# A helical minibinder against a gammaproteobacterial chemotaxis protein

The target is a chemotaxis protein from Gammaproteobacteria, or possibly one domain of it: MNNPELLEFQSVEVLPSLLLPIAEGNLVVPNVTVAEMVPWSDPIEAQGPDWLLGYFPWRNIELPLLSFEAINGGENPGRHPRSRIAVLNCTGVSSDLAFIALLTQGIPRIARVEREQIAEGDVTPKPFELMHVRIAAEDAIIPNVAALEEAVLNLPG

The starting design is a minibinder of 63 residues: RKKRSRKLSDIVLAKLLIQALEIGFFKEDGDFEFIFGGSKEEKKKEIKEAIKEYKELLEEYER

Computed backbone of the complex, before any changes:
């Protein structure tokens, strides 16, 4: 059992991922990031910052529903007929927060992130973005999921 | 010169893979059992160390 992850990382050629449509393009995340895609339903209203759209009941828990655009300083694009809610698995910033939800503007698309098809995007990352990239002809943003978790954990109440 | 191009794809893949490994560690996702083998405790230790090594590598690449 001497197989360090760094050596396996150098051999990774394809990472199965999803493109999540948002108002200004796509998020790209590994498959495991998305626990479930669900249809829009009106969130339970809550007091808070503009990027907190409310709380979404899912599997007997209430999840915070966020606007990725708004948390990055833009505007919440709002509900549209094609809007979906992406329930995301959290990365473990706190054992008390297992899921968060994002408003998306459509059905996710499968993306095979291949090493040779990666190019840098020409956009400086916003606070909750790790990087802007282009993968094959698709512009995409790698979100900072842990930062989203931290923002939720800093909400009052 | 080629180091810049390879460095970009390494950075992108590392950023995505670290998040996947963190989720797998936190959720105890069974997908990692095929890759690492051993007990759940041994698997968790290996994933945690791999995450740490990838983060250190990213710091070196982005310096």
């Amino acid at each position: 059992m001497n197989n360090p992850e760094l050596l396996e990382f150098q051999s990774v050629e394809v990472l199965p991922s999803l493109l999540l449509p948002i108002a200004e393009g796509n998020l790209v995340v590994p498959n495991v990031t998305v626990a479930e895609m669900v249809p829009w339903s009106d969130p339970i209203e809550a007091q808070g910052p503009d990027w907190l759209l409310g709380y979404f009941p899912w599997r007997n828990i209430e999840l915070p529903l966020l606007s990725f655009e708004a948390i990055n300083g833009g505007e919440n694009p709002g509900r549209h007929p094609r809007s979906r809610i992406a329930v995301l698995n959290c990365t473990g910033v706190s054992s008390d927060l297992a899921f968060i939800a994002l408003l998306t503007q459509g059905i996710p698309r499968i993306a095979r992130v291949e090493r040779e098809q990666i190019a840098e995007g020409d956009v400086t990352p916003k606070p909750f973005e790790l990087m802007h990239v282009r993968i094959a002809a698709e512009d995409a943003i790698i979100p900072n999921v842990a930062a989203l978790e931290e923002a939720v954990l800093n909400l009052p109440g | 010169r080629k180091k810049r191009s390879r460095k970009l794809s390494d950075i992108v893949l590392a950023k995505l893979l670290i998040q996947a490994l963190e989720i797998g560690f936190f959720k105890e996702d069974g997908d990692f059992e095929f890759i690492f083998g051993g007990s759940k405790e041994e698997k968790k230790k290996e994933i945690k160390e791999a995450i740490k090594e990838y983060k250190e590598l990213l710091e070196e690449y982005e310096r």

The site is a largely hydrophobic strip bordered by loops. Binder helix 1 runs along it, from the target's R115, I118 and M131, across L15 and P30, to V32 and the loop around T91. Binder helix 3 lies beside the target's N-terminal segment, near L6 and F9. All structures and effects on binding described here are computed, not measured. Each mutant makes one change to the current lead, the best design up to that point, and is compared with it.

## The middle of helix 1 and the helix 3 flank

The V12L mutant is probably a much weaker binder than the starting design. The binder's V12 packs against the target's I118, M131 and V133, whereas the leucine version yields no reliable model of the complex. Leucine is equally hydrophobic but reaches further, which suggests that space here is limited.

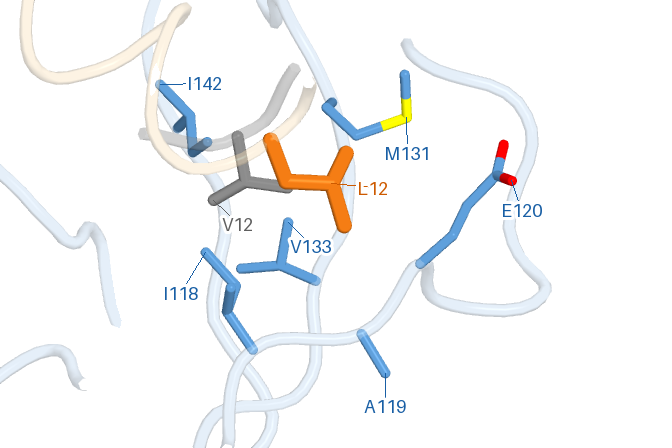
V12L beside the target's I118, M131 and V133, with the old side chain in gray, the new one in orange and target residues in blue. The close-ups each come from a single predicted structure, whose polar contacts are dashed; the text counts only contacts that most of the models share.

For L13A, we would expect binding to be far weaker than the current lead's. The binder's L13 rests on the target's R115, whose long side chain offers a nonpolar surface below its charged tip. The mutant cannot be placed with confidence, so it is only an inference that alanine is too short to cover this surface.

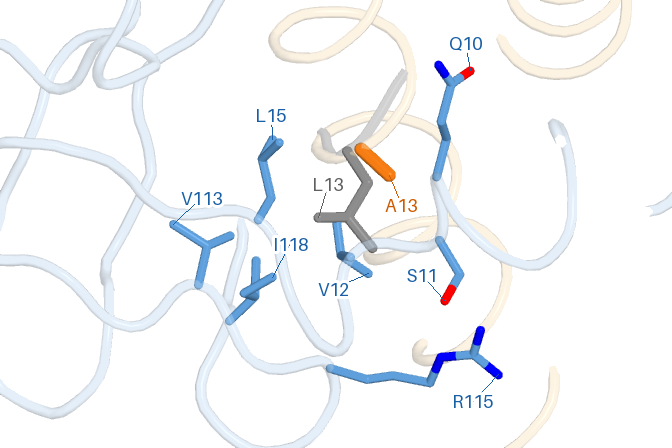
L13A with the target's L15, V113, R115 and I118.

With L57V, predicted recognition of the target is essentially intact. The binder's L57, on helix 3, touches the target's L6; valine touches F9 instead, and the binder's F36 picks up the target's L7. One hydrophobic contact appears to stand in for another, and the starting design remains the current lead.

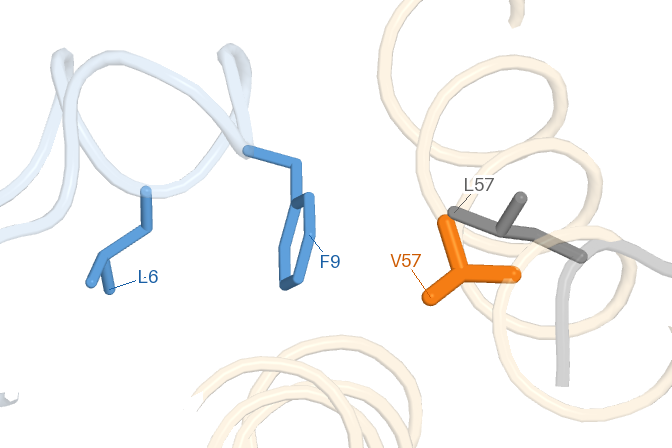
L57V near the target's L6 and F9.

Introducing L16I is predicted to lower binding sharply. The binder's L16 sits among the target's L15, P30, V113 and I142, and no dependable complex emerges with isoleucine. The two residues have the same volume, but isoleucine branches next to the backbone, so shape probably matters in this pocket.

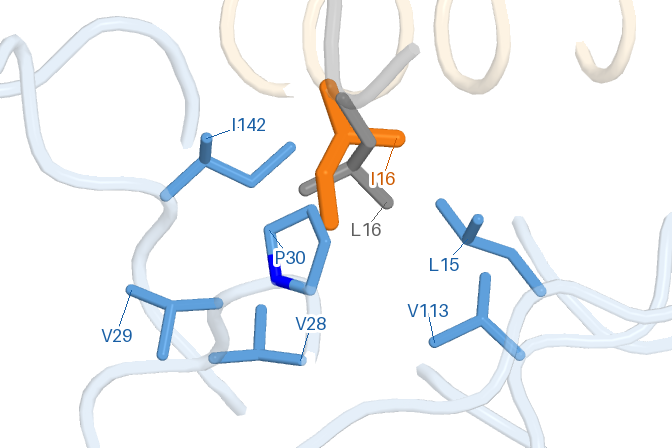
L16I among the target's L15, V28, P30, V113 and I142.

## Along helix 1 and back to helix 3

Compared with the current lead, the binder carrying Q19I shows a gain in predicted affinity. Glutamine hydrogen-bonds to the target's backbone at P143 and V145 and leans on V145. Isoleucine gives up those bonds, keeps V145 and adds the target's P30. Hydrogen bonds often earn little when water could satisfy the same groups, and covering nonpolar surface seems to be worth more here. Q19I is carried forward as the current lead.

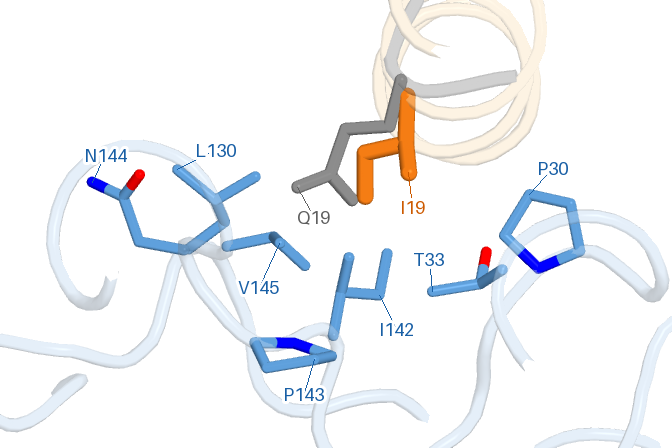
Q19I with the target's P30, P143 and V145.

Against this new lead, the I23V mutant is probably the weaker binder. The binder's I23 contacts the target's V32, T33, N89 and T91, and valine, shorter by a methyl group, no longer reaches T33. Contacts gained elsewhere, including the binder's S9 with the target's I118, apparently do not make up for the looser fit.

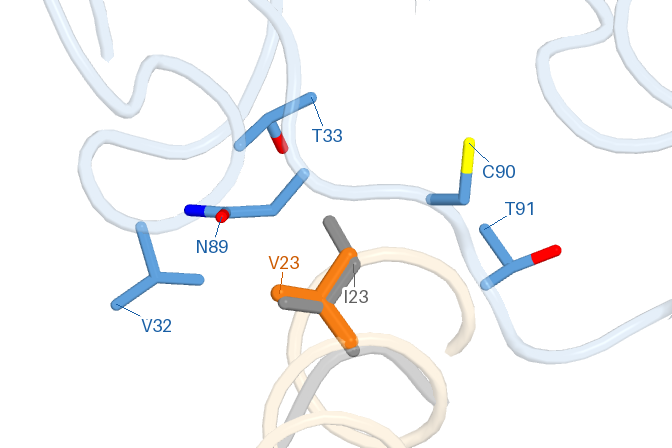
I23V beside the target's V32, T33, N89 and T91.

For V12I, we would expect weaker binding than the current lead's. Isoleucine retains valine's partners and adds the target's A119, but the binder's L8 loses I118 and A119, and its S9 hydrogen bond moves from the side chain of the target's R115 to the backbone. The extra bulk seems to be accommodated at the neighbours' expense.

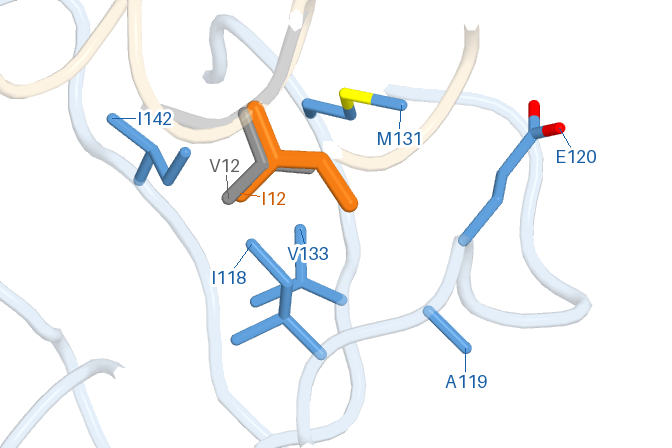
V12I among the target's I118, A119, M131 and V133.

In the L57A mutant, modelled recognition of the target is poorer. In the current lead L57 has no persistent contact with the target, and alanine makes none either, although the binder's S9 again switches to the backbone of R115. The contacts do not readily explain the loss. Since valine is tolerated in the starting design, some hydrophobic bulk here may support the binder's own fold.

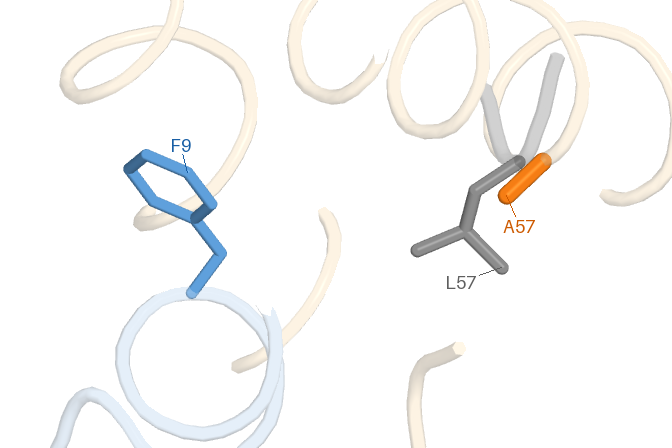
L57A near the target's F9.

Introducing V12L, this time alongside Q19I, is again predicted to lower binding greatly. A complex can now be modelled, with leucine extending to the target's A119 and E120. Meanwhile the binder's L8 comes off I118 and A119, and S9 loses its hydrogen bond to R115. Both larger residues at position 12 thus touch more of the target yet fare worse, consistent with a pocket sized for valine.

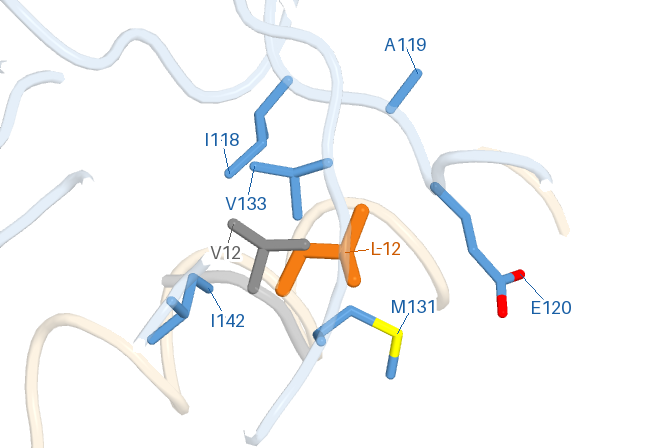
V12L with the target's I118, A119, E120, M131 and V133.

## The T91 loop and the surface around L7

Relative to the current lead, the binder carrying F26Q shows a large gain in predicted affinity. Phenylalanine spreads over the target's C90, T91, G92, S95 and A98, while glutamine touches only T91 and G92. The binder's K27 loses its packing on N89 and its bond to the A98 backbone, and Y54 stops packing on F9. Further back along helix 1, however, L17 gains the target's F9, and A20 and L21 gain L7.

A flexible, polar side chain plausibly suits this fairly polar loop better than an aromatic ring, letting the helix settle against the target's hydrophobic N-terminal segment. F26Q joins Q19I in the current lead.

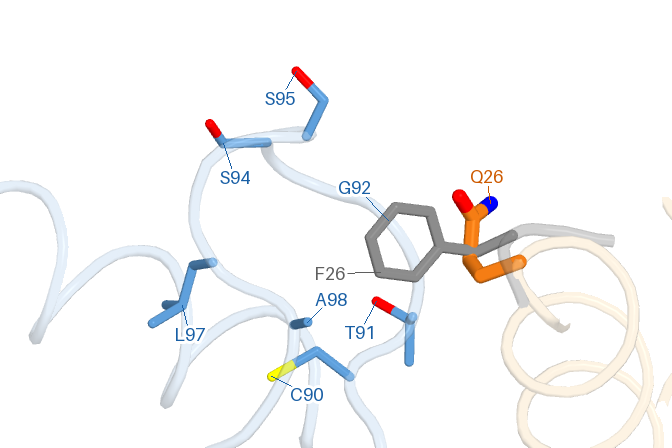
F26Q beside the target's C90, T91, G92, S95 and A98.

The A20M mutant is probably a weaker binder than this lead. Alanine fits against the target's L7 and P30; methionine keeps P30 but trades L7 for V32. The binder's L21 also loses L7 and F9, and its F34 loses E5. The longer side chain may be pushing the target's N-terminal segment away.

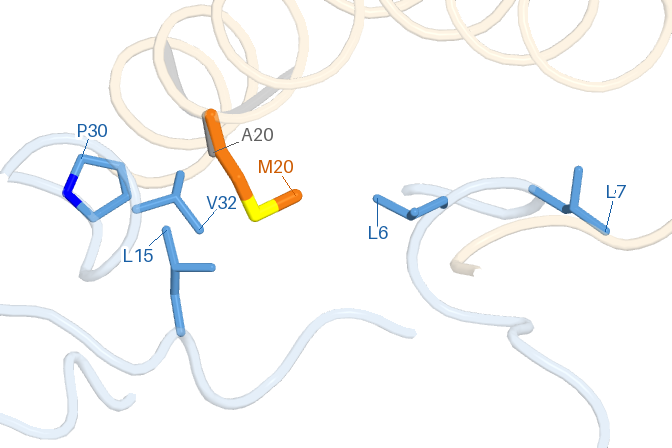
A20M among the target's L7, P30 and V32.

For E22H, we would expect binding to fall far below the current lead's. Glutamate and histidine both lie against the target's T91, so the local contact does not explain the result. Elsewhere, the binder's A20 and L21 lose the target's L7, and K15 loses I142. Removing the negative charge or adding a ring may shift the helix, but the cause is uncertain.

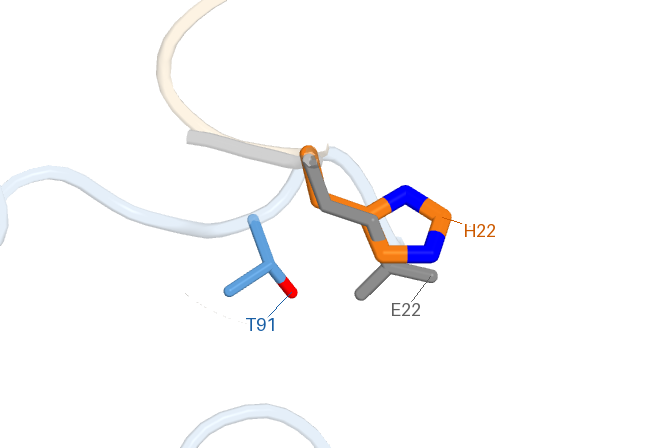
E22H next to the target's T91.

## Helix 1 from end to end

With R4K, predicted recognition of the target is much poorer. Neither residue makes a lasting contact with the target, and the positive charge is conserved. Even so, the binder's A20 and L21 lose L7 and its F34 loses E5, while F32 gains the target's V32. Nothing at position 4 accounts for these distant shifts.

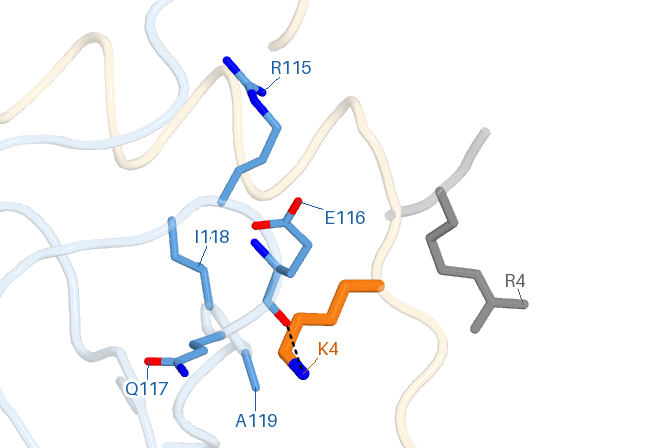
R4K near the target's R115, E116 and Q117, with the old binder laid onto the new pose.

Introducing A20V is expected to reduce binding substantially. Like methionine, valine contacts the target's P30 and V32 but not L7. The binder's I19 also loses V145, L21 loses F9 and F34 loses E5. Both replacements point to a tight space, and valine's branching close to the backbone may be harder to accommodate than methionine's flexible chain.

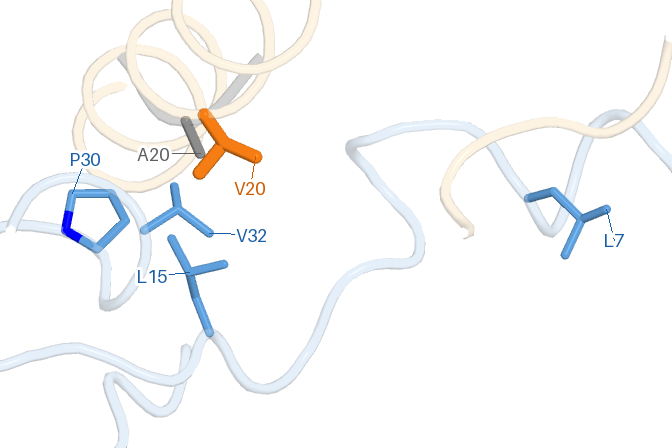
A20V with the target's L7, P30 and V32.

In comparison to the current lead, the binder carrying Q26K shows a large loss of predicted affinity. Lysine keeps the target's G92, exchanges T91 for C90 and hydrogen-bonds to the A98 backbone, while the binder's A20 and L21 lose L7 and L21 also loses F9. Phenylalanine likewise reaches C90 and A98 without these L7 contacts, suggesting that engaging the loop more deeply competes with packing on the N-terminal segment.

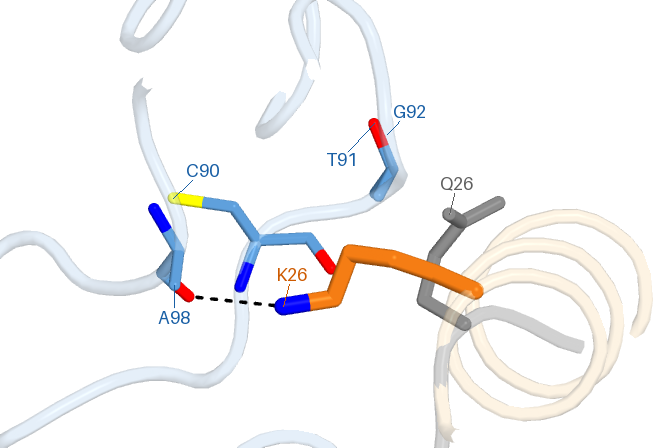
Q26K beside the target's C90, T91, G92 and A98.

The K15V mutant is probably a far weaker binder than the current lead. The binder's K15 lies across the target's M131 and I142, and valine reaches only I142. The binder also loses the S9 hydrogen bond to R115, the I19 contact with V145 and the L21 contact with L7. Lysine's long hydrocarbon stem probably serves as a packing surface that valine, although more hydrophobic, is too short to replace.

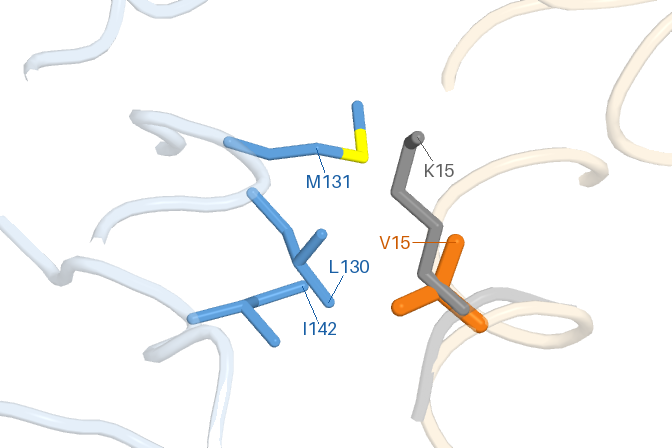
K15V with the target's L130, M131 and I142.

## What the target asks of a binder

The best design carries Q19I and F26Q. Its interface is modelled with confidence, and it is predicted to bind far better than the starting design: RKKRSRKLSDIVLAKLLIIALEIGFQKEDGDFEFIFGGSKEEKKKEIKEAIKEYKELLEEYER

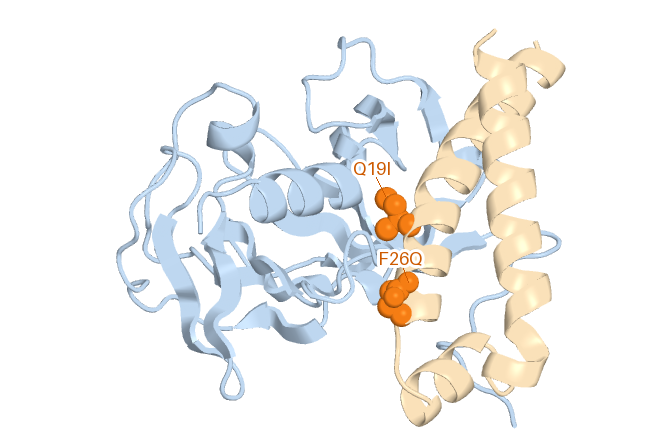
The final complex, with the target in pale blue, the binder in pale orange and the side chains changed by Q19I and F26Q as orange spheres.

The predictions favor a helix whose hydrophobic face is closely matched in size and shape to the target. On the binder, this means valine at 12 against I118, M131 and V133, leucine at 13 over R115, and leucine at 16 in the pocket around L15 and P30. Further along, they favor isoleucine at 19 against P30 and V145, alanine at 20 beside L7, and isoleucine at 23 reaching T33.

At the margins, they favor the long side chain of K15 across M131 and I142, and E22 and the neutral, polar Q26 at the T91 loop. R4 and some bulk at 57 are worth keeping, although the reasons are unclear. The final model also has the binder's S9 and D10 bonding to R115, and its L17, L21, I35 and F36 covering the hydrophobic patch of L7 and F9, though these positions are not themselves varied.

The changes to avoid, by these predictions, are enlarging 12 or 20, shortening 13, 15 or 23, branching 16 next to the backbone, and placing histidine at 22 or phenylalanine or lysine at 26. A side chain that touches more of the target is not necessarily an improvement, especially when its neighbours lose their packing on L7 or I118.